Fitting a minibinder to DinB

A phenylalanine on one of the target's helices offers its ring to the binder, next to a polar patch of histidines and a run of acidic residues. The target is the damage-inducible protein DinB from Bacteroidota, possibly a single domain of it, and the binder is a helical minibinder of 79 residues. All structures here are models, and the effects on binding are estimates drawn from them, untested by experiment.

Target sequence: MTVKDLSKKEYLNFQLTYLKKAGNNELMESLIANKEKIKSFFESIPEDKFLYKYAKDKWTIKELLQHIIDTERIFSYRALRIARNDKTELPGFDQDEFNPFSGANNKSKYDLIADYSISRDNTISLFKSFSKEMLLRIGHVSTYNISPRAIGFVTVGHENHHVEIIKERYL

Starting binder sequence: SLERLGLSEADQRRIARYAARQEDLEGVFVAIRIFAKAAKKRGRRDSSTVRKFAQIVLEEFGLREDNFEEIVRLIEANL

Structure prediction before any mutation:
Amino acid sequence: MTVKDLSKKEYLNFQLTYLKKAGNNELMESLIANKEKIKSFFESIPEDKFLYKYAKDKWTIKELLQHIIDTERIFSYRALRIARNDKTELPGFDQDEFNPFSGANNKSKYDLIADYSISRDNTISLFKSFSKEMLLRIGHVSTYNISPRAIGFVTVGHENHHVEIIKERYL
Amino acid sequence: SLERLGLSEADQRRIARYAARQEDLEGVFVAIRIFAKAAKKRGRRDSSTVRKFAQIVLEEFGLREDNFEEIVRLIEANL
């Protein structure tokens, strides 16, 4: 299964920004390979850069990495419920409401990278457990429809999007 | 502009902050929920107001024009 296999009922059109950044690999290959790409990227950033923000109202690199982790955990929760054929409308979240309570800036870069690795390993384990039928199921999130396989690709595209922002504006 | 839609200055600043943090498109959903809450409270649920807000979201978040009707539907679903 690749991004090209997604039907329009499995994602929002404006999520194409993330889906285009997920690449052309198979779903499981994308989740596994991108784990190492993301870990290596953050490992390469000097510790003293992790509290940098390029403007007053922007996040630090630590806060951005924490946001990537939090988003993946929420996405995995959504994927689980949808794969279990749960038709409940799942809530949205507000990343700015999370940030003041995350404690991200008090964590070391190594603790954050370890948390990312654990979060991705959980996602990989969960998605390995899904049948092809489960991956195609349609669930409801904050008044829109999405499939577990679309969530998987958005997870990869979202983290790649933030890496691009860090490279462009922080480094 | 957001002021003509009856949003408070606080709500306008929140939406502008999310748009400036366009690093994450999940901010679009937050912006829609802020507007929908204000629209419910003030009784301003007419199609013209919804479509004006959708256009602002499209522009502020740098979304493509072909996303417009999708944004309108998302706003309406939150009303």
């Amino acid at each position: 299964m690749t991004v090209k296999d997604l039907s329009k009922k499995e994602y929002l059109n404006f999520q194409l920004t993330y889906l285009k950044k997920a690449g052309n690999n198979e779903l499981m290959e994308s989740l596994i390979a991108n784990k190492e790409k993301i870990k290596s990227f953050f490992e390469s950033i000097p510790e003293d850069k992790f509290l940098y923000k390029y403007a007053k109202d922007k996040w630090t690199i630590k806060e951005l990495l924490q946001h990537i982790i939090d988003t993946e955990r929420i996405f995995s929760y959504r994927a689980l419920r949808i794969a279990r054929n749960d038709k409940t409308e799942l809530p949205g979240f507000d990343q700015d409401e999370f940030n003041p309570f995350s404690g991200a800036n008090n964590k070391s870069k190594y603790d954050l990278i370890a948390d990312y690795s654990i979060s991705r390993d959980n996602t990989i384990s969960l998605f390995k457990s899904f049948s092809k039928e489960m991956l195609l199921r349609i669930g409801h999130v904050s008044t829109y429809n999405i499939s577990p396989r679309a969530i998987g690709f958005v997870t990869v595209g979202h983290e790649n999007h933030h890496v691009e922002i860090i490279k462009e504006r922080y480094l | 502009s957001l002021e003509r839609l009856g949003l408070s200055e606080a709500d306008q600043r929140r939406i502008a902050r999310y748009a400036a943090r366009q690093e994450d498109l999940e901010g679009v959903f937050v912006a829609i929920r802020i507007f929908a809450k204000a629209a419910k409270k003030r009784g301003r649920r007419d199609s013209s107001t919804v479509r004006k807000f959708a256009q602002i979201v499209l522009e502020e978040f740098g979304l493509r024009e072909d996303n417009f009707e999708e944004i309108v539907r998302l706003i309406e679903a939150n009303l």

That phenylalanine is target F14, and the binder's second and fourth helices surround it. The binder's first helix faces target D94, D96 and E97, while the loop after it reaches toward the histidines. Each candidate is made from the best design so far and compared with it. Replacements are always in the binder.

Q: What does N67H, in the fourth helix, do?

A: The candidate is predicted to bind worse. Binder N67 rests against target F14. The histidine keeps that contact and also touches target N13, while binder R33 gains a hydrogen bond to target S142. These gains do not explain the outcome, though a ring may fit here less comfortably than a small amide. N67 stays.

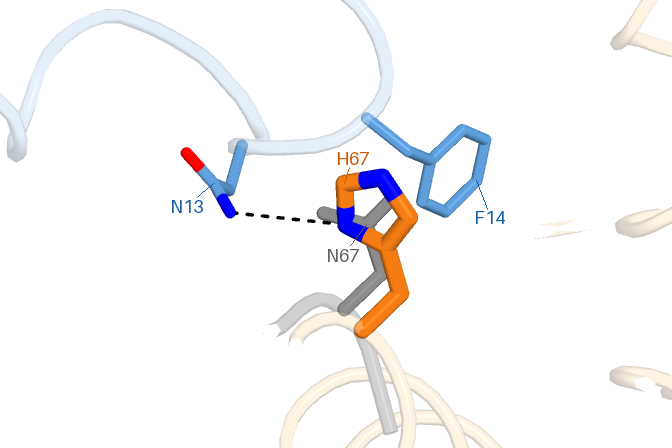
N67H beside target N13 and F14, with the old side chain in gray, the new one in orange and target residues in blue. In every panel, a dashed line is a polar contact in that particular model; the text counts only contacts that most of the models share.

Q: How does F29P in the second helix fare together with D66E in the fourth?

A: The pair underperforms by a wide margin in silico. Binder F29 lies against target L12, F14 and Y144, whereas binder D66 only grazes target N13. The candidate cannot be placed reliably on the target, so its contacts are unknown. Proline is the likelier culprit, since it removes a large hydrophobic group and tends to break helices, but neither replacement is tested alone. Both are dropped.

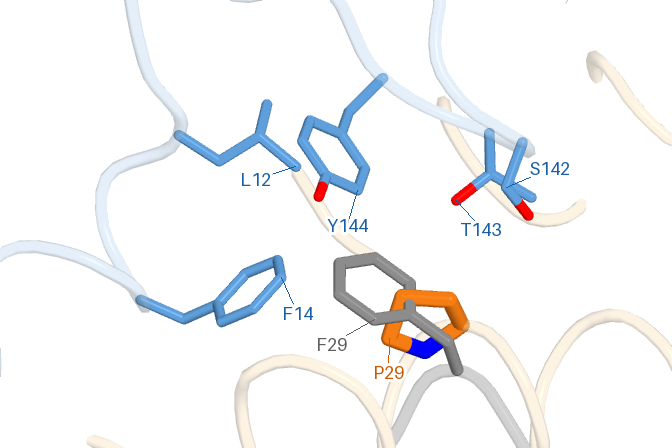
F29P with target L12, F14, S142, T143 and Y144.

Q: What about L25H and E26R, neighbors at the start of the second helix?

A: This candidate is expected to be a weaker binder. Binder L25 nestles among target F14, T17 and Y18. Histidine keeps the T17 contact and the backbone hydrogen bond to target Y18, but no longer lies against either aromatic ring. Binder E26 makes only glancing contacts, and the arginine reaches target F93. Losing leucine's nonpolar fit is a plausible cost, although the two effects cannot be separated. Neither replacement is kept.

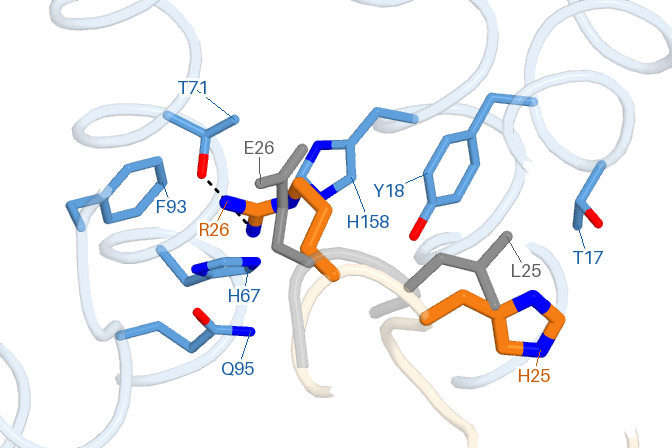
L25H and E26R near target T17, Y18, H67, F93 and Q95.

Q: What happens with E70Q, which turns an acid into an amide in the fourth helix?

A: It scores below the best design so far. Binder E70 leans on target L12 and N13 and hydrogen bonds to the backbone of N13 and F14. Glutamine keeps all of this except the bond to F14. Elsewhere, binder D24 loses its bond to target H158, and binder R64 comes close to the like charge of target K20. A carboxylate can accept hydrogen bonds on both oxygens, which probably suits neighboring backbone NH groups better than an amide does. E70 remains.

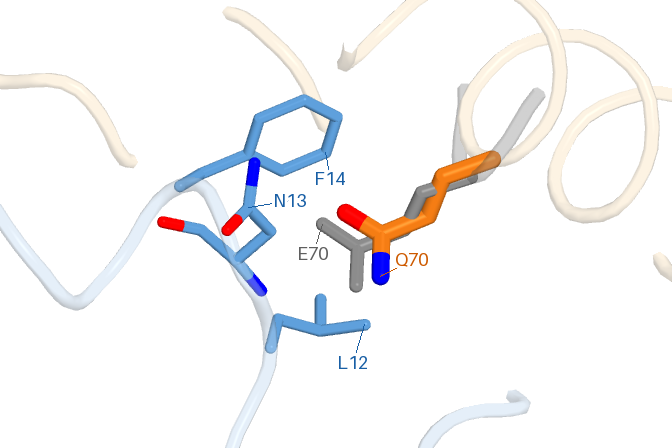
E70Q next to target L12, N13 and F14.

Q: Does it matter if E23R reverses a charge in the loop after the first helix?

A: Predicted binding is about the same. Binder E23 forms a salt bridge with target R169, hydrogen bonds to target Y54 and touches target I165. Arginine gives these up and brings a positive charge near R169, but the backbone hydrogen bond to target H161 survives. Binder D24 meanwhile trades a bond to target Q95 for one to target H162. The backbone may matter more here than the side chain. With no advantage, the replacement is not adopted.

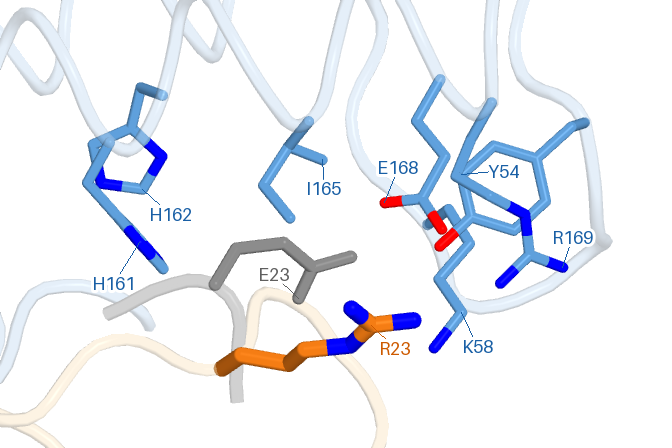
E23R among target Y54, K58, H161, I165 and R169.

Q: What is the effect of F29L in the second helix?

A: The candidate is predicted to bind more tightly. Binder F29 touches target L12, F14 and Y144, and leucine retains F14 and Y144. Binder N67 gains a hydrogen bond to target N13, while binder E23 loses its bond to target Y54. Leucine is still hydrophobic and, unlike proline, favors a helix, so its smaller size may let the surfaces settle together more easily. F29L is carried forward.

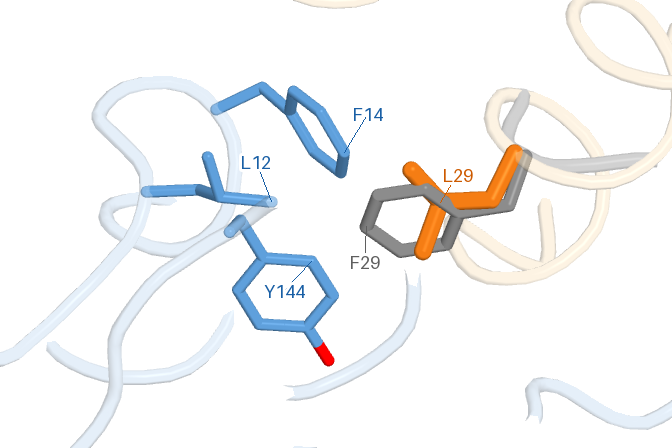
F29L with target L12, F14 and Y144.

Q: How does E70I, a nonpolar replacement in the fourth helix, turn out?

A: It is predicted to bind far worse. Isoleucine touches only target L12 and cannot make glutamate's hydrogen bonds to the backbone of target N13 and F14. The binder also loses hydrogen bonds to target Y18, K58 and Q95. New contacts appear with target N13, T143 and Y144, but apparently do not compensate. This suggests that the glutamate helps set the position of the whole binder, and it stays.

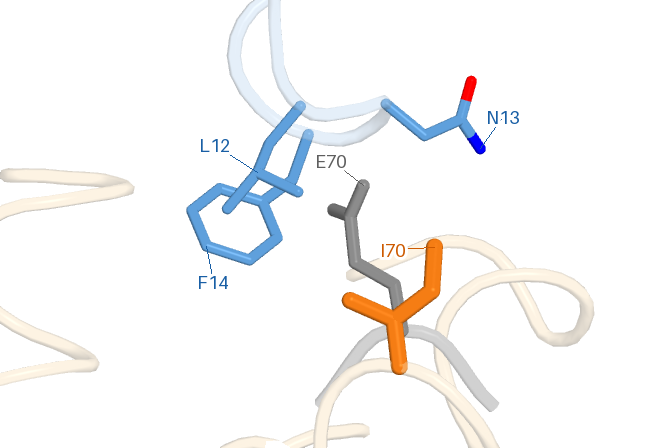
E70I beside target L12, N13 and F14.

Q: What follows from Y18R in the first helix combined with T49L in the third?

A: Together they outperform the best design so far in silico. Binder Y18 lies along target D94, Q95 and D96, with hydrogen bonds to D94 and the backbone of D96. Arginine stays against D96 and forms a salt bridge with D94, while binder R14 loses its own bridge to that residue. A positive side chain is a natural match for this acidic stretch. Position 49 has no lasting contact with the target before or after, but leucine could help the helix fold, so the credit cannot be assigned. Both replacements are carried forward.

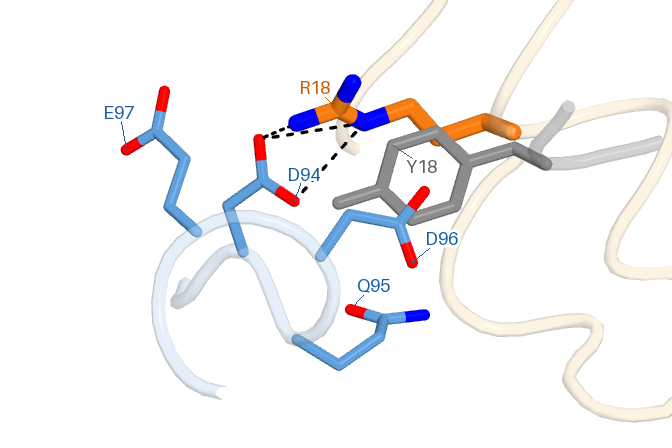
Y18R facing target D94, Q95, D96 and E97.

Q: And E70L, with leucine in the fourth helix?

A: The candidate is expected to be a much weaker binder. Modeling finds no dependable binding arrangement, so there are no new contacts to describe. Like isoleucine, leucine has no polar atoms to replace glutamate's bonds to the backbone of target N13 and F14. Taken with glutamine's milder loss, this points to a need for hydrogen bond acceptors here. E70 is retained.

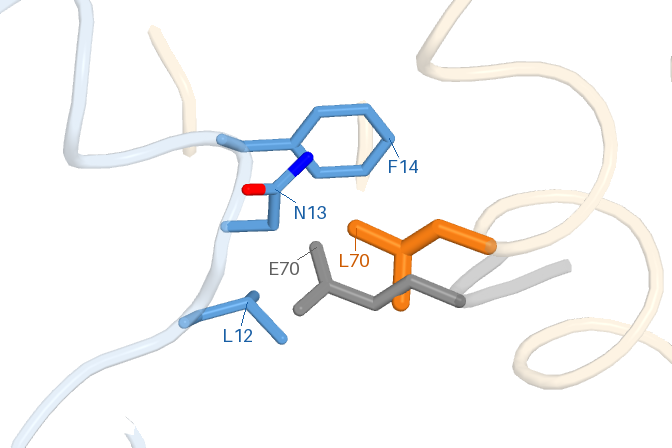
E70L with target L12, N13 and F14.

Q: What does L74T do, one turn farther along the fourth helix?

A: It scores far below the best design so far. Binder L74 sits against target L12, whereas threonine loses that contact and merely brushes target T143. Threonine is shorter, more polar and less suited to a helix, so it probably leaves this hydrophobic spot poorly filled. The leucine stays.

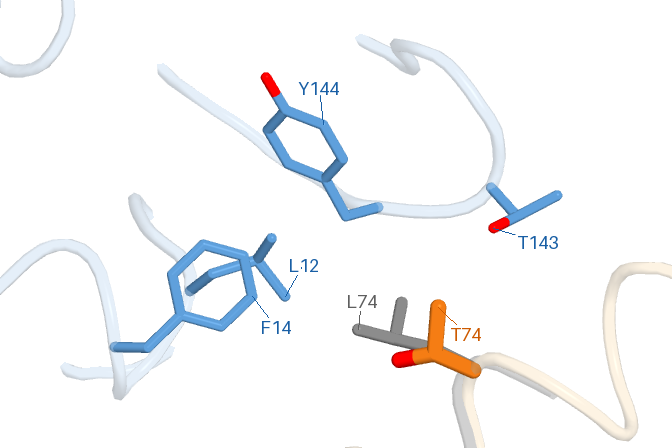
L74T near target L12, F14, T143 and Y144.

Q: How do Q22H and D24H fare in the loop between the first two helices?

A: The candidate is predicted to bind more weakly. Binder D24 hydrogen bonds to target H67, Q95 and H158, while binder Q22 hardly engages the target. Afterward, binder H24 lies against target Y18 and bonds to it through the backbone, and binder H22 meets target H161 and I165. Binder E23 takes over the contacts with H67, Q95 and H158. The loop seems to shift so that an acid still faces the histidines, and binder L25 and R33 lose contacts with target T17 and F93, respectively. Either replacement could contribute, and both are set aside.

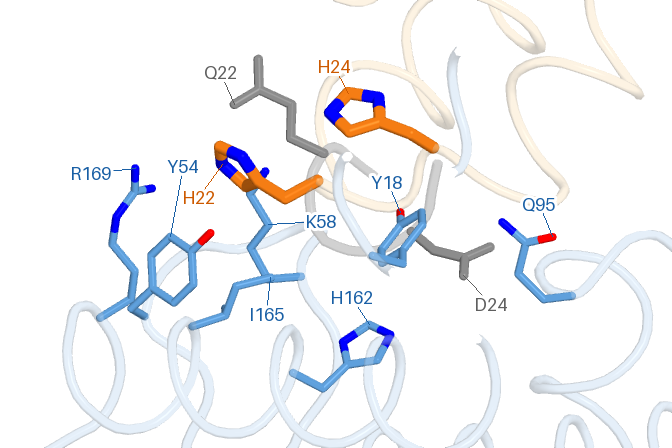
Q22H and D24H near target Y18, K58, Q95, H162 and I165.

Q: What comes of R18A in the first helix along with L74Y in the fourth?

A: This pair is predicted to bind much worse. Alanine gives up binder R18's salt bridge to target D94 and scarcely reaches target D96, although binder R14 regains its bridge to D94. Tyrosine keeps leucine's contact with target L12 and adds target Y144, but binder E70 loses its bond to the backbone of target F14. Lost charge, crowding by the larger ring or both may be responsible. Neither replacement is kept.

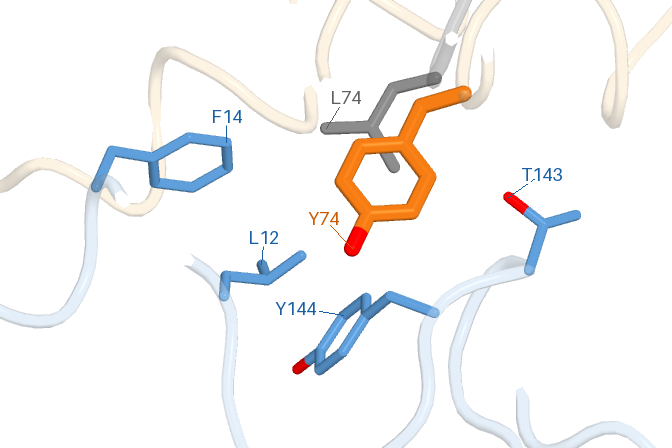
L74Y with target L12, F14, T143 and Y144.

Q: What is the result of R21N in the first helix with E26R in the second?

A: The candidate underperforms heavily in silico. Binder R21 lies against target W59, forms a salt bridge with target D96 and bonds to the backbone of target D57, while binder E26 is only loosely in contact. No trustworthy complex emerges for the candidate. Asparagine lacks arginine's reach and charge, which may explain this. However, E26R also appears in an earlier candidate that scores lower, so it may share the blame. Both are discarded.

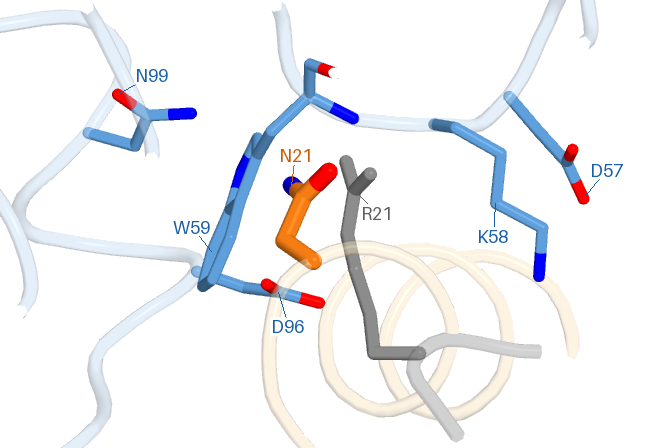
R21N, laid onto the earlier design's pose, near target D57, K58, W59 and D96.

Q: How does L74M, in the fourth helix, compare?

A: It is expected to be a weaker binder. Methionine keeps leucine's contact with target L12 and also reaches target F14, but binder N78 loses its hydrogen bond to target T143. Since the shorter threonine also scores lower, the spot seems to prefer leucine's particular size and branched shape. L74 remains.

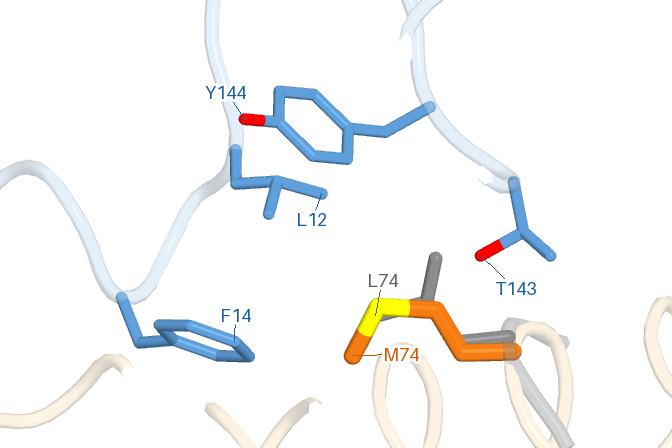
L74M beside target L12, F14, T143 and Y144.

Q: What does R4D, in the loop near the binder's N terminus, do?

A: The candidate is predicted to bind far better. Neither arginine nor aspartate makes a sustained contact with the target, so direct contacts do not explain the gain. Farther along, binder R21 now rests against target D57 and bonds through its backbone to target K58, and binder Q22 bonds to the backbone of D57. Binder A20 loses its bond to K58, R21 its bond to D57, and binder R14 its salt bridge with target E97. The charge reversal may act indirectly, by changing how the arginine-rich first helix sits. R4D is carried forward.

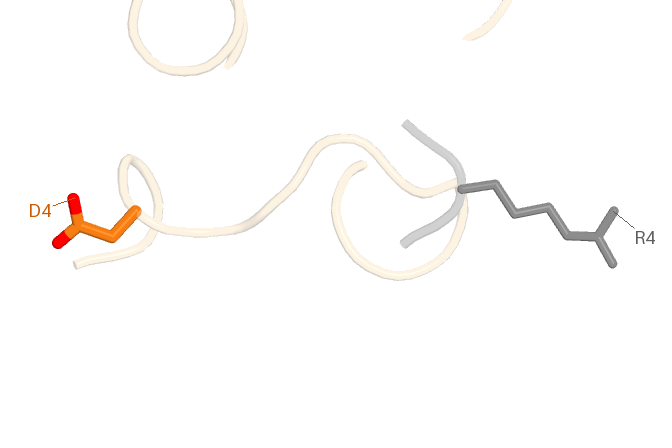
R4D, with the old binder laid onto the new pose and no target residue close enough to be drawn.

The best design overall carries R4D, Y18R, F29L and T49L. It is predicted to bind far more tightly than the starting design, and its interface is modeled with confidence.

Final binder sequence: SLEDLGLSEADQRRIARRAARQEDLEGVLVAIRIFAKAAKKRGRRDSSLVRKFAQIVLEEFGLREDNFEEIVRLIEANL

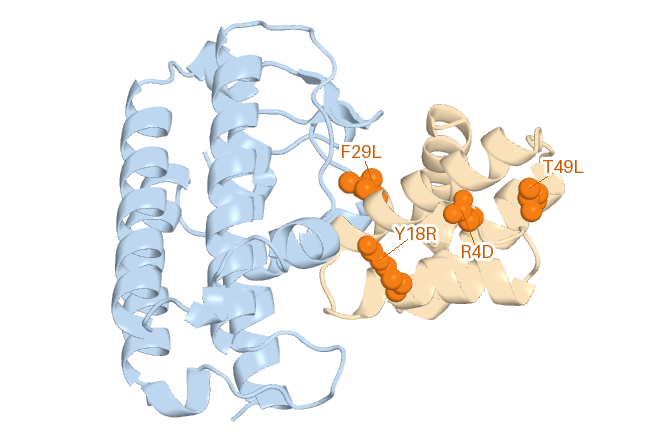
The final complex, with the target in pale blue, the binder in pale orange and side chains that differ from the start as orange spheres.

The predictions favor a binder that covers the target's L12, F14, Y18 and Y144 with moderately sized hydrophobic side chains, here leucines at binder positions 25, 29 and 74. At the edge of that patch, they favor glutamate at binder position 70, bonded to the backbone of target N13 and F14, and asparagine over histidine at 67. With less certainty, because the evidence comes from paired replacements, they favor aspartate at binder position 24 facing target H67, H158 and H162, arginine at 18 facing target D94, D96 and E97, and arginine at 21 beside target D57. Binder position 23 tolerates either charge, and position 4 does better with aspartate than arginine despite lying outside the interface. The predictions argue against nonpolar side chains at 70, threonine or methionine at 74, and probably proline in the second helix.